Mutations in a minibinder designed against a Thioalkalivibrio hemerythrin domain protein

The target was a hemerythrin HHE cation binding domain protein from Thioalkalivibrio. Its site combined an arginine-rich helical surface, an N-terminal stretch bearing phenylalanines and prolines, and a loop near the C-terminus. All structures and outcomes described here were predicted by computation, and none was measured.

Target sequence: MIIKDNQINPYHTSTMKSFFKPPAPGFDDPLGMLHACHERILERLETLERLPEHLSRRGADPDARHAAERILNYFDRAAPHHHADEDTDLFPLLLGCRDRAEWDTRLPLWLEQLSAEHPGLERGWATLRPRLEAVIRGDNDAMPRAVEWIASTRRHLDLEEEHVLPLARRLLNADELRSLGRAMASRRDVALSHG

Starting 92-residue minibinder: GSRKFASVENMYQYLYSLVLNSKDVDEVFDEILRRAIKFQDTPDPNGVLKILGEAVIKHKGNISPEMLKKIKKLLNEMDNDFPAVEYVKKLL

Here is the predicted structure of the unmutated complex.
């Protein structure tokens, strides 16, 4: 109703929706969204792994600063939503599925381990973060080495991708997936409020 | 303070209405950029970034150098994350 086809915009409403259709999973596919987040984390870990050698050879040049900005932005702004999506929304939904045929008796222990690891991963990021800020400022000596943090993050994501997400795809029904998507959207302020 | 929306579709409608109707160029871009940042861990930045592209087209030549730097910084931070980043970069 708010959008008026053909009156103030050369794009029709249906053309607008097609033009803006996301090419990746959204809140209507919340498990796909979590997987896409894992892929972005993994890409940043690969970049971070290569950064110290780049700094040794070329210093904090524009490429190094670009890489550091991408890493810093993602872990500062997006990754905390990811842990909260899992801890607050996904994992409790999964624990409610214990009577279903697809249940795996190891799932509660996996979820407890993953939730327990989130604070340590966040602390590791907080330790690494200042070194990436220094790279952005042009400090050739910052040396953002994070071998153990990278390895821990990879093992964490491997458990989620190998066991938890496939089980979630089998265990959660359509209503639960919609509930998860709504919770993830709400965490990102998709709700009306009176000002 | 951030505006809350009843749905992602309502957010898109609001941002597009800003592009069409607001006379304050910096306000338009600031609001679009704020939303792209908030949703960068979702696919919704593609939709927001395409609206950013529409704003760039409409206001080309009237975007301050300071705002252009903000737009480019955000696009660089999201590089390779969303197909729409490439679309907007080509418009600048």
């Amino acid at each position: 109703m708010i959008i008026k086809d053909n009156q103030i915009n050369p794009y029709h409403t249906s053309t607008m929706k097609s033009f803006f259709k996301p090419p990746a999973p959204g809140f209507d596919d919340p498990l796909g969204m979590l997987h896409a987040c894992h892929e972005r984390i993994l890409e940043r870990l690969e970049t971070l792994e290569r950064l110290p050698e780049h700094l040794s050879r070329r210093g904090a040049d524009p490429d190094a600063r670009h890489a550091a900005e991408r890493i810093l932005n993602y872990f500062d702004r997006a990754a905390p939503h990811h842990h909260a999506d899992e801890d607050t929304d996904l994992f409790p939904l999964l624990l409610g599925c214990r009577d279903r045929a697809e249940w795996d008796t190891r799932l509660p222990l996996w979820l407890e381990q993953l939730s327990a690891e989130h604070p340590g991963l966040e602390r590791g990021w907080a330790t690494l973060r200042p070194r990436l800020e220094a790279v952005i400022r042009g400090d050739n000596d910052a040396m953002p080495r994070a071998v153990e943090w990278i390895a821990s993050t990879r093992r964490h994501l491997d458990l989620e991708e190998e066991h938890v997400l496939p089980l979630a795809r089998r265990l959660l029904n359509a209503d639960e997936l919609r509930s998860l998507g709504r919770a993830m959207a709400s965490r990102r302020d998709v709700a009306l409020s009176h000002g | 303070g951030s505006r809350k929306f009843a749905s992602v579709e309502n957010m898109y409608q609001y941002l597009y209405s800003l592009v069409l109707n607001s006379k304050d160029v910096d306000e338009v871009f600031d609001e679009i950029l704020r939303r792209a940042i908030k949703f960068q861990d979702t696919p919704d930045p593609n939709g927001v970034l395409k609206i950013l592209g529409e704003a760039v087209i409409k206001h080309k030549g009237n975007i301050s150098p300071e705002m252009l730097k903000k737009i480019k910084k955000l696009l660089n931070e999201m590089d390779n994350d969303f197909p729409a980043v490439e679309y907007v970069k080509k418009l600048l």

Each trial mutated the best design so far, called the incumbent, and was compared with it. Mutations always refer to the binder.

In trial 1, the predicted effect of A6F/K73I was negative. Binder loop residue A6 had only grazed target A191 and L192, and binder K73 in helix 4 had no consistent partner. The variant could not be placed reliably on the target, and these sparse contacts did not reveal which mutation was responsible.

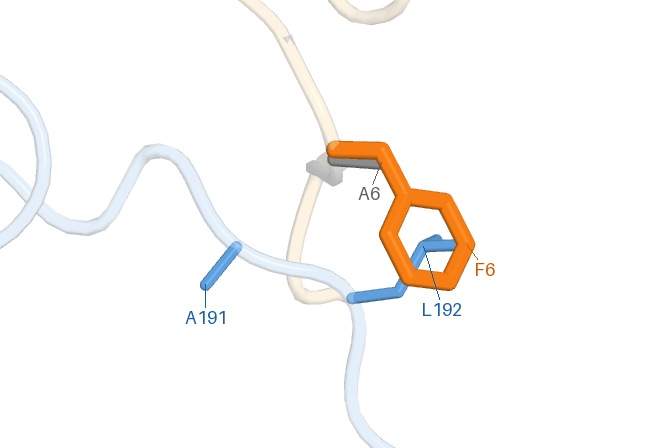
A6F near target A191 and L192, with the variant overlaid on the earlier pose, the old side chain in gray, the new one in orange and target residues in blue. Only one of the repeated predictions is pictured each time, with dashes for its possible hydrogen bonds; the text goes by what most predictions agree on, which may be fewer bonds.

Trial 2, Q40I/G47I, gave a poorer predicted binder. Binder Q40, in the loop after helix 2, had hydrogen-bonded to target N73 and rested against A78, while binder G47 in helix 3 lightly touched target F20. No dependable pose emerged. Isoleucine cannot form a side-chain hydrogen bond and needs far more room than glycine, so either mutation might have interfered.

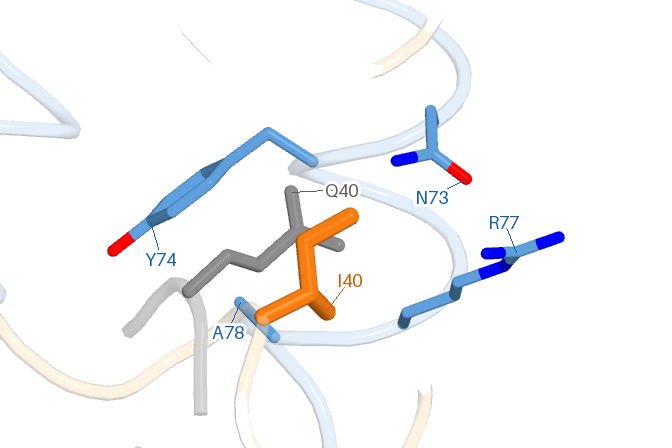
Q40I with target N73, Y74, R77 and A78.

In trial 3, I37Y was predicted to be helpful, and the variant became the incumbent. This helix 2 position lay against target R77 both before and after, although binder E77 lost its salt bridge to that arginine. An aromatic ring can lie favorably against arginine's flat, charged group, which may explain why tyrosine suited the position better.

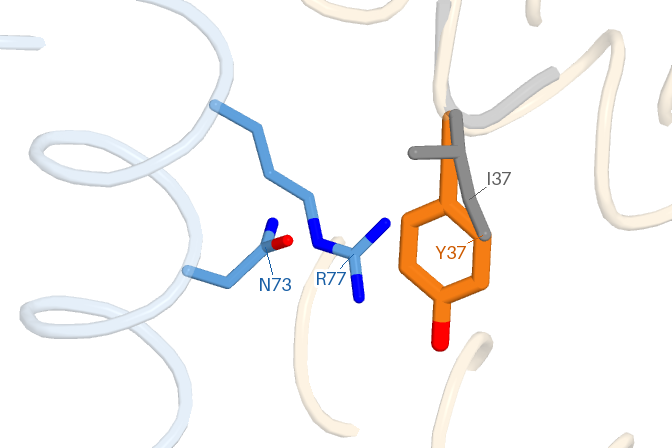
I37Y beside target N73 and R77.

Trial 4 introduced Q13D/Y16P and came out far behind in the prediction. In helix 1, binder Q13 had no lasting contact, whereas Y16 had nestled among target P10, Y11, M16, F19 and F20. The variant's placement was uncertain. Proline removes the aromatic ring and tends to break helices, making it the likelier cause, although it was not tested alone.

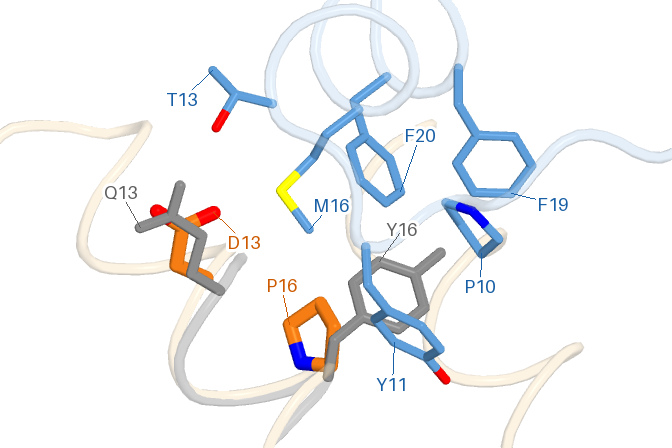
Q13D/Y16P overlaid on the earlier pose, with target P10, Y11, M16, F19 and F20.

L20Q, in trial 5, was predicted to be harmless but brought no gain, so it was not kept. Binder L20 in helix 1 had touched target Y11, and glutamine made no persistent contact. That nonpolar contact therefore appeared to contribute little.

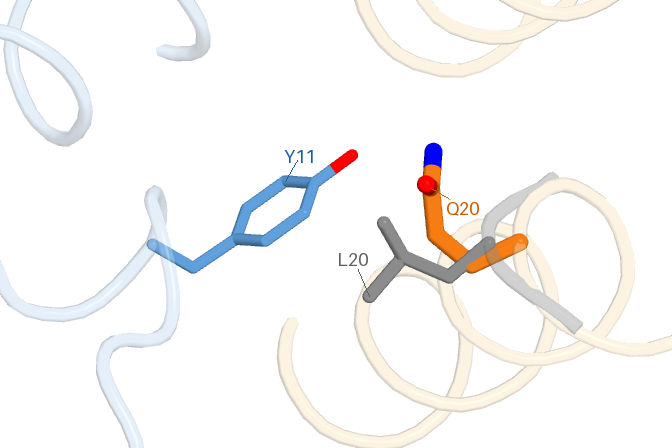
L20Q near target Y11.

In trial 6, D81W had a negative predicted effect. Binder D81, in the loop after helix 4, had formed salt bridges with target R44 and R70 and a backbone hydrogen bond with R40. Tryptophan instead lay against target K21 in a shifted pose. Binder D79 gained a salt bridge to target R44 but lost its contacts with H66. The rearrangement apparently did not compensate for removing a carboxylate that engaged both arginines.

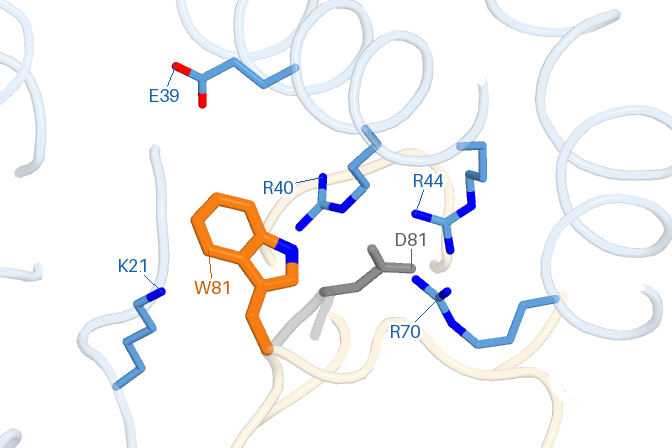
D81W with target K21, E39, R40, R44 and R70.

Trial 7, A6S/D44H, came out ahead in the prediction, and both mutations were carried forward with I37Y. Binder S6, like the alanine, only skimmed the target's C-terminal loop. In helix 3, binder D44 had scarcely reached target F27, whereas H44 packed against both P23 and F27. Binder V8 and E9 also gained contact with target P22. A ring probably suited this nonpolar patch better than a carboxylate, but the contributions of the two mutations were not separated.

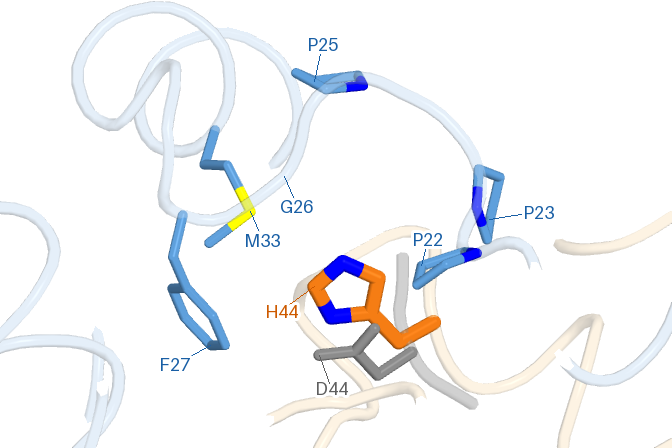
D44H among target P22, P23, P25, G26, F27 and M33.

F5V was predicted to be harmful in trial 8. Binder F5, in the N-terminal loop, had formed main-chain hydrogen bonds with the backbone of target D189 and A191. Valine merely brushed target L192, the pose moved, and binder V8 lost contact with target P22 and F27. Because the lost hydrogen bonds belonged to the backbone, the phenylalanine side chain may have acted indirectly by positioning the loop.

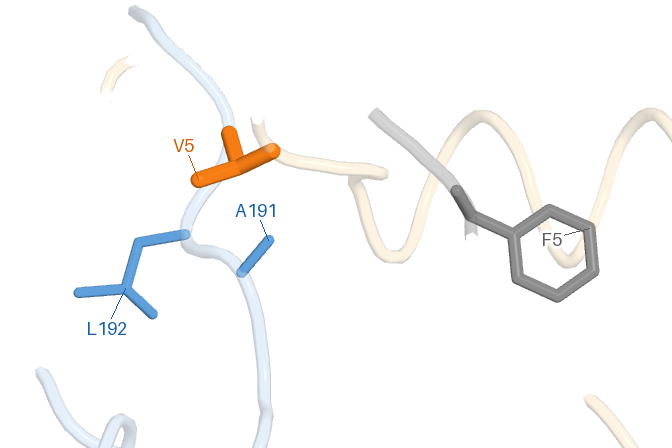
F5V near target A191 and L192, with the old binder overlaid on the new pose.

Trial 9 combined K38F/N76Y and yielded a poorer predicted binder. Binder K38 in helix 2 had leaned on target R188 and formed a salt bridge with D189. Phenylalanine touched both, as well as target H81, but could not pair charges. In helix 4, binder Y76 kept the asparagine's contacts with target H66 and also reached E69. The lost salt bridge may have outweighed the added packing, although binder E77 also came near the like-charged target E69.

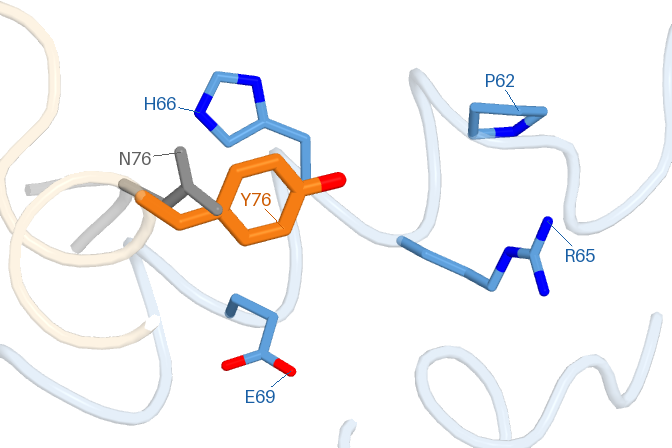
N76Y with target P62, R65, H66 and E69.

For D81Q, in trial 10, the predicted effect was strongly negative. Glutamine rested against target R40 and hydrogen-bonded to R44, but the aspartate's salt bridges to R44 and R70 were gone. Binder helix 1 also lost contacts with target P22. Together with D81W, this suggested that the position needed negative charge, for which neither bulk nor a neutral hydrogen bond substituted.

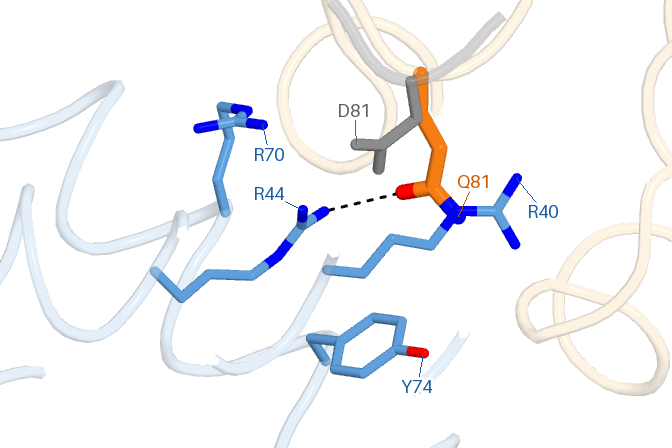
D81Q beside target R40, R44, R70 and Y74.

In trial 11, S7F/P43V fell far behind in the prediction. Binder loop residue S7 had made only glancing contact with target V190 and L192, while binder P43, at the start of helix 3, had fitted against target P23, A24, P25 and M33. The variant had no reliable pose. Proline may have supplied both a close fit and a rigid helix start, but harm from the bulky F7 could not be excluded.

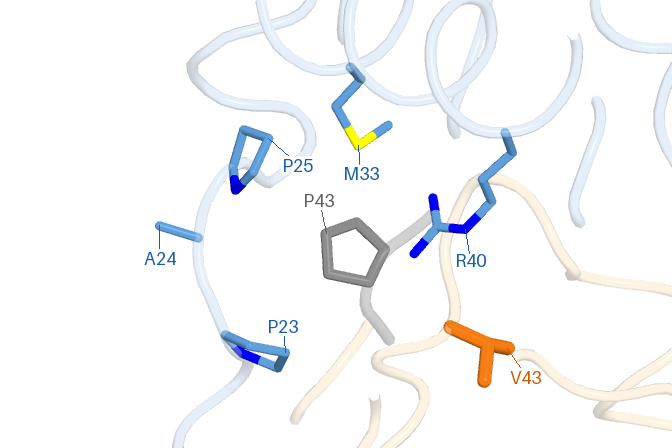
P43V overlaid on the earlier pose, with target P23, A24, P25, M33 and R40.

Y37W/K38E made a much poorer predicted binder in trial 12. Binder Y37 had lain against target N73 and R77, and binder K38 had paired with target D189. The new contacts could not be assigned with confidence. Glutamate would be expected to repel that aspartate, consistent with trial 9 in suggesting a role for lysine, although the larger tryptophan might also have fitted badly.

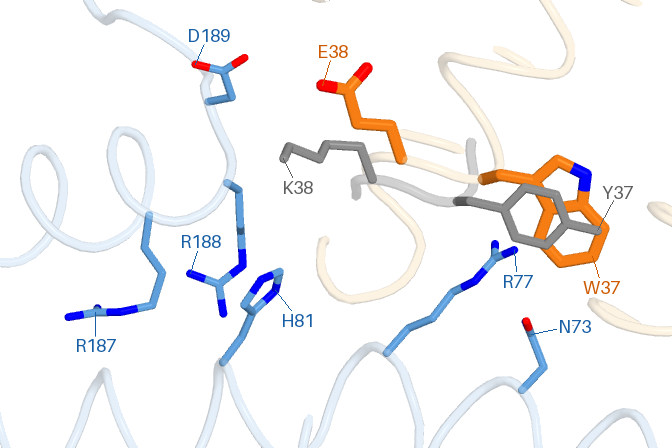
Y37W/K38E with target N73, R77, H81, R187, R188 and D189.

Trial 13 tested F5H, whose predicted effect was negative. Histidine kept no stable target contact, and the position's backbone bonds to target D189 and A191 disappeared. In the shifted pose, binder S7 took over pairing with target A191, while binder V8 and E9 left target P22. As with valine, the loop seemed to sit less well without phenylalanine, and a smaller, more polar ring was not enough.

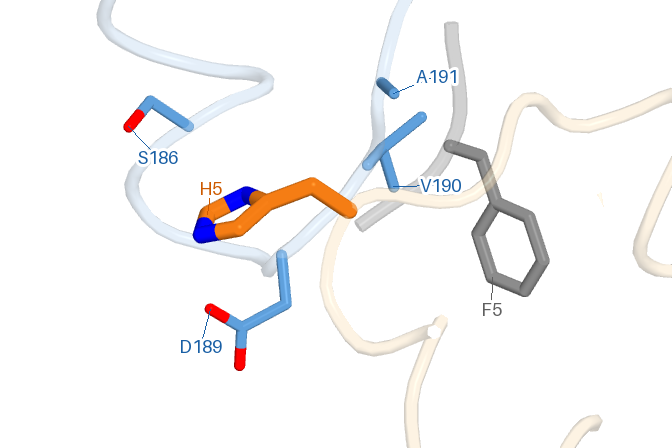
F5H near target S186, D189, V190 and A191.

In trial 14, Y16F/E54L gave a better predicted binder, which became the incumbent. Binder Y16 had contacted target M16 and F19, whereas F16 contacted target M16 and F20. In helix 3, binder E54 had packed against target F19, which leucine only grazed. Removing a hydroxyl and a charge beside this hydrophobic patch may have helped, but the contacts did not clearly explain the gain or single out either mutation.

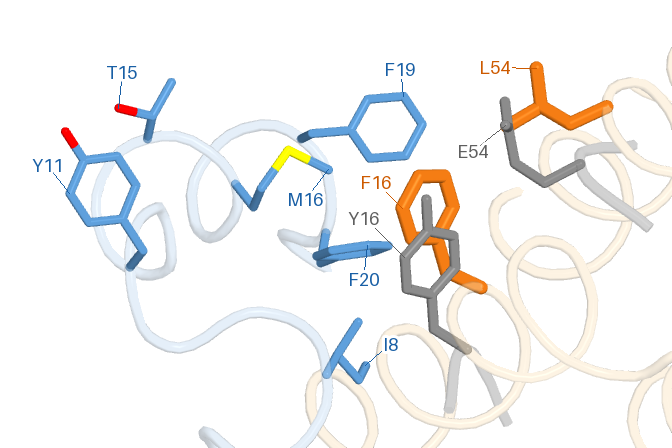
Y16F/E54L with target I8, Y11, T15, M16, F19 and F20.

K4A/Q40R, in trial 15, was predicted to be very harmful. Binder loop residue K4 had paired its backbone with target M1 and touched D189, and alanine kept neither contact. Arginine at binder position 40 retained the glutamine's hydrogen bond to target N73 and contact with Y74, but brought positive charge close to target R40 and R44. The pose shifted, and binder F5 lost its backbone bonds. Charge repulsion and a loosened N-terminal loop were both plausible causes.

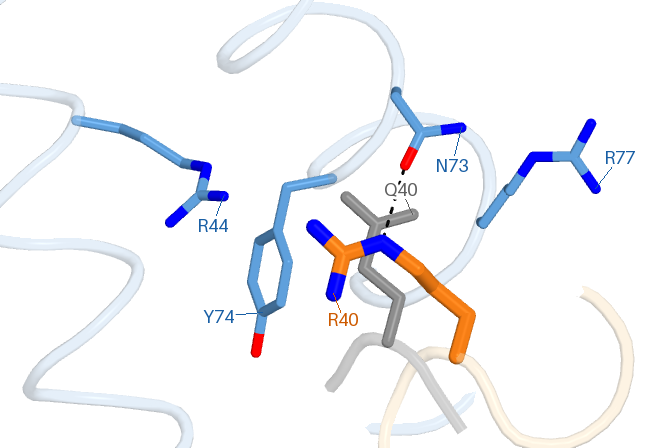
Q40R with target R44, N73, Y74 and R77.

The best design overall was the incumbent from trial 14, carrying A6S/Y16F/I37Y/D44H/E54L. It came out far ahead of the starting design in the prediction, and its interface was modelled with confidence.

Final sequence: GSRKFSSVENMYQYLFSLVLNSKDVDEVFDEILRRAYKFQDTPHPNGVLKILGLAVIKHKGNISPEMLKKIKKLLNEMDNDFPAVEYVKKLL

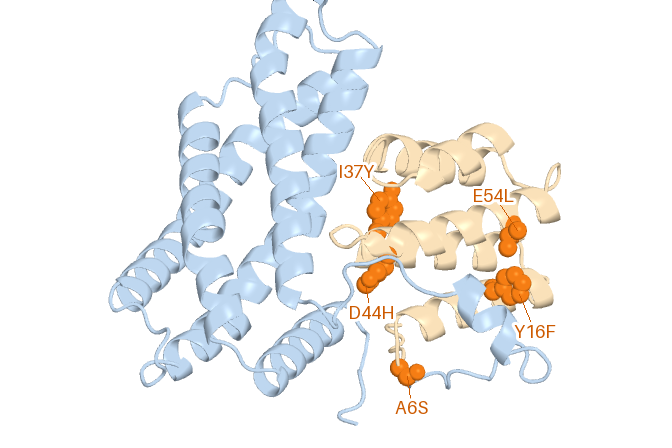
The final complex, with the target in pale blue, the binder in pale orange and side chains that differ from the start as orange spheres.

Overall, the predictions favored matching each part of the site chemically. On the arginine-rich surface, they favored an aspartate at binder position 81 for target R44 and R70, a tyrosine at 37 against target R77, and probably a neutral, hydrogen-bonding glutamine at 40 for target N73. At the target's C-terminal loop, they favored binder F5, with its backbone pairing, and probably a lysine at 38 opposite target D189. Along the target's nonpolar N-terminal stretch, paired mutations pointed to ring side chains, with binder F16 against target M16 and F20, and binder P43 and H44 against the target loop from P23 to F27. The predictions disfavored neutralizing binder D81 or replacing F5 with valine or histidine. Less certainly, they also argued against positive charge at binder position 40, loss of positive charge at 38, loss of proline at 43, and a proline within helix 1.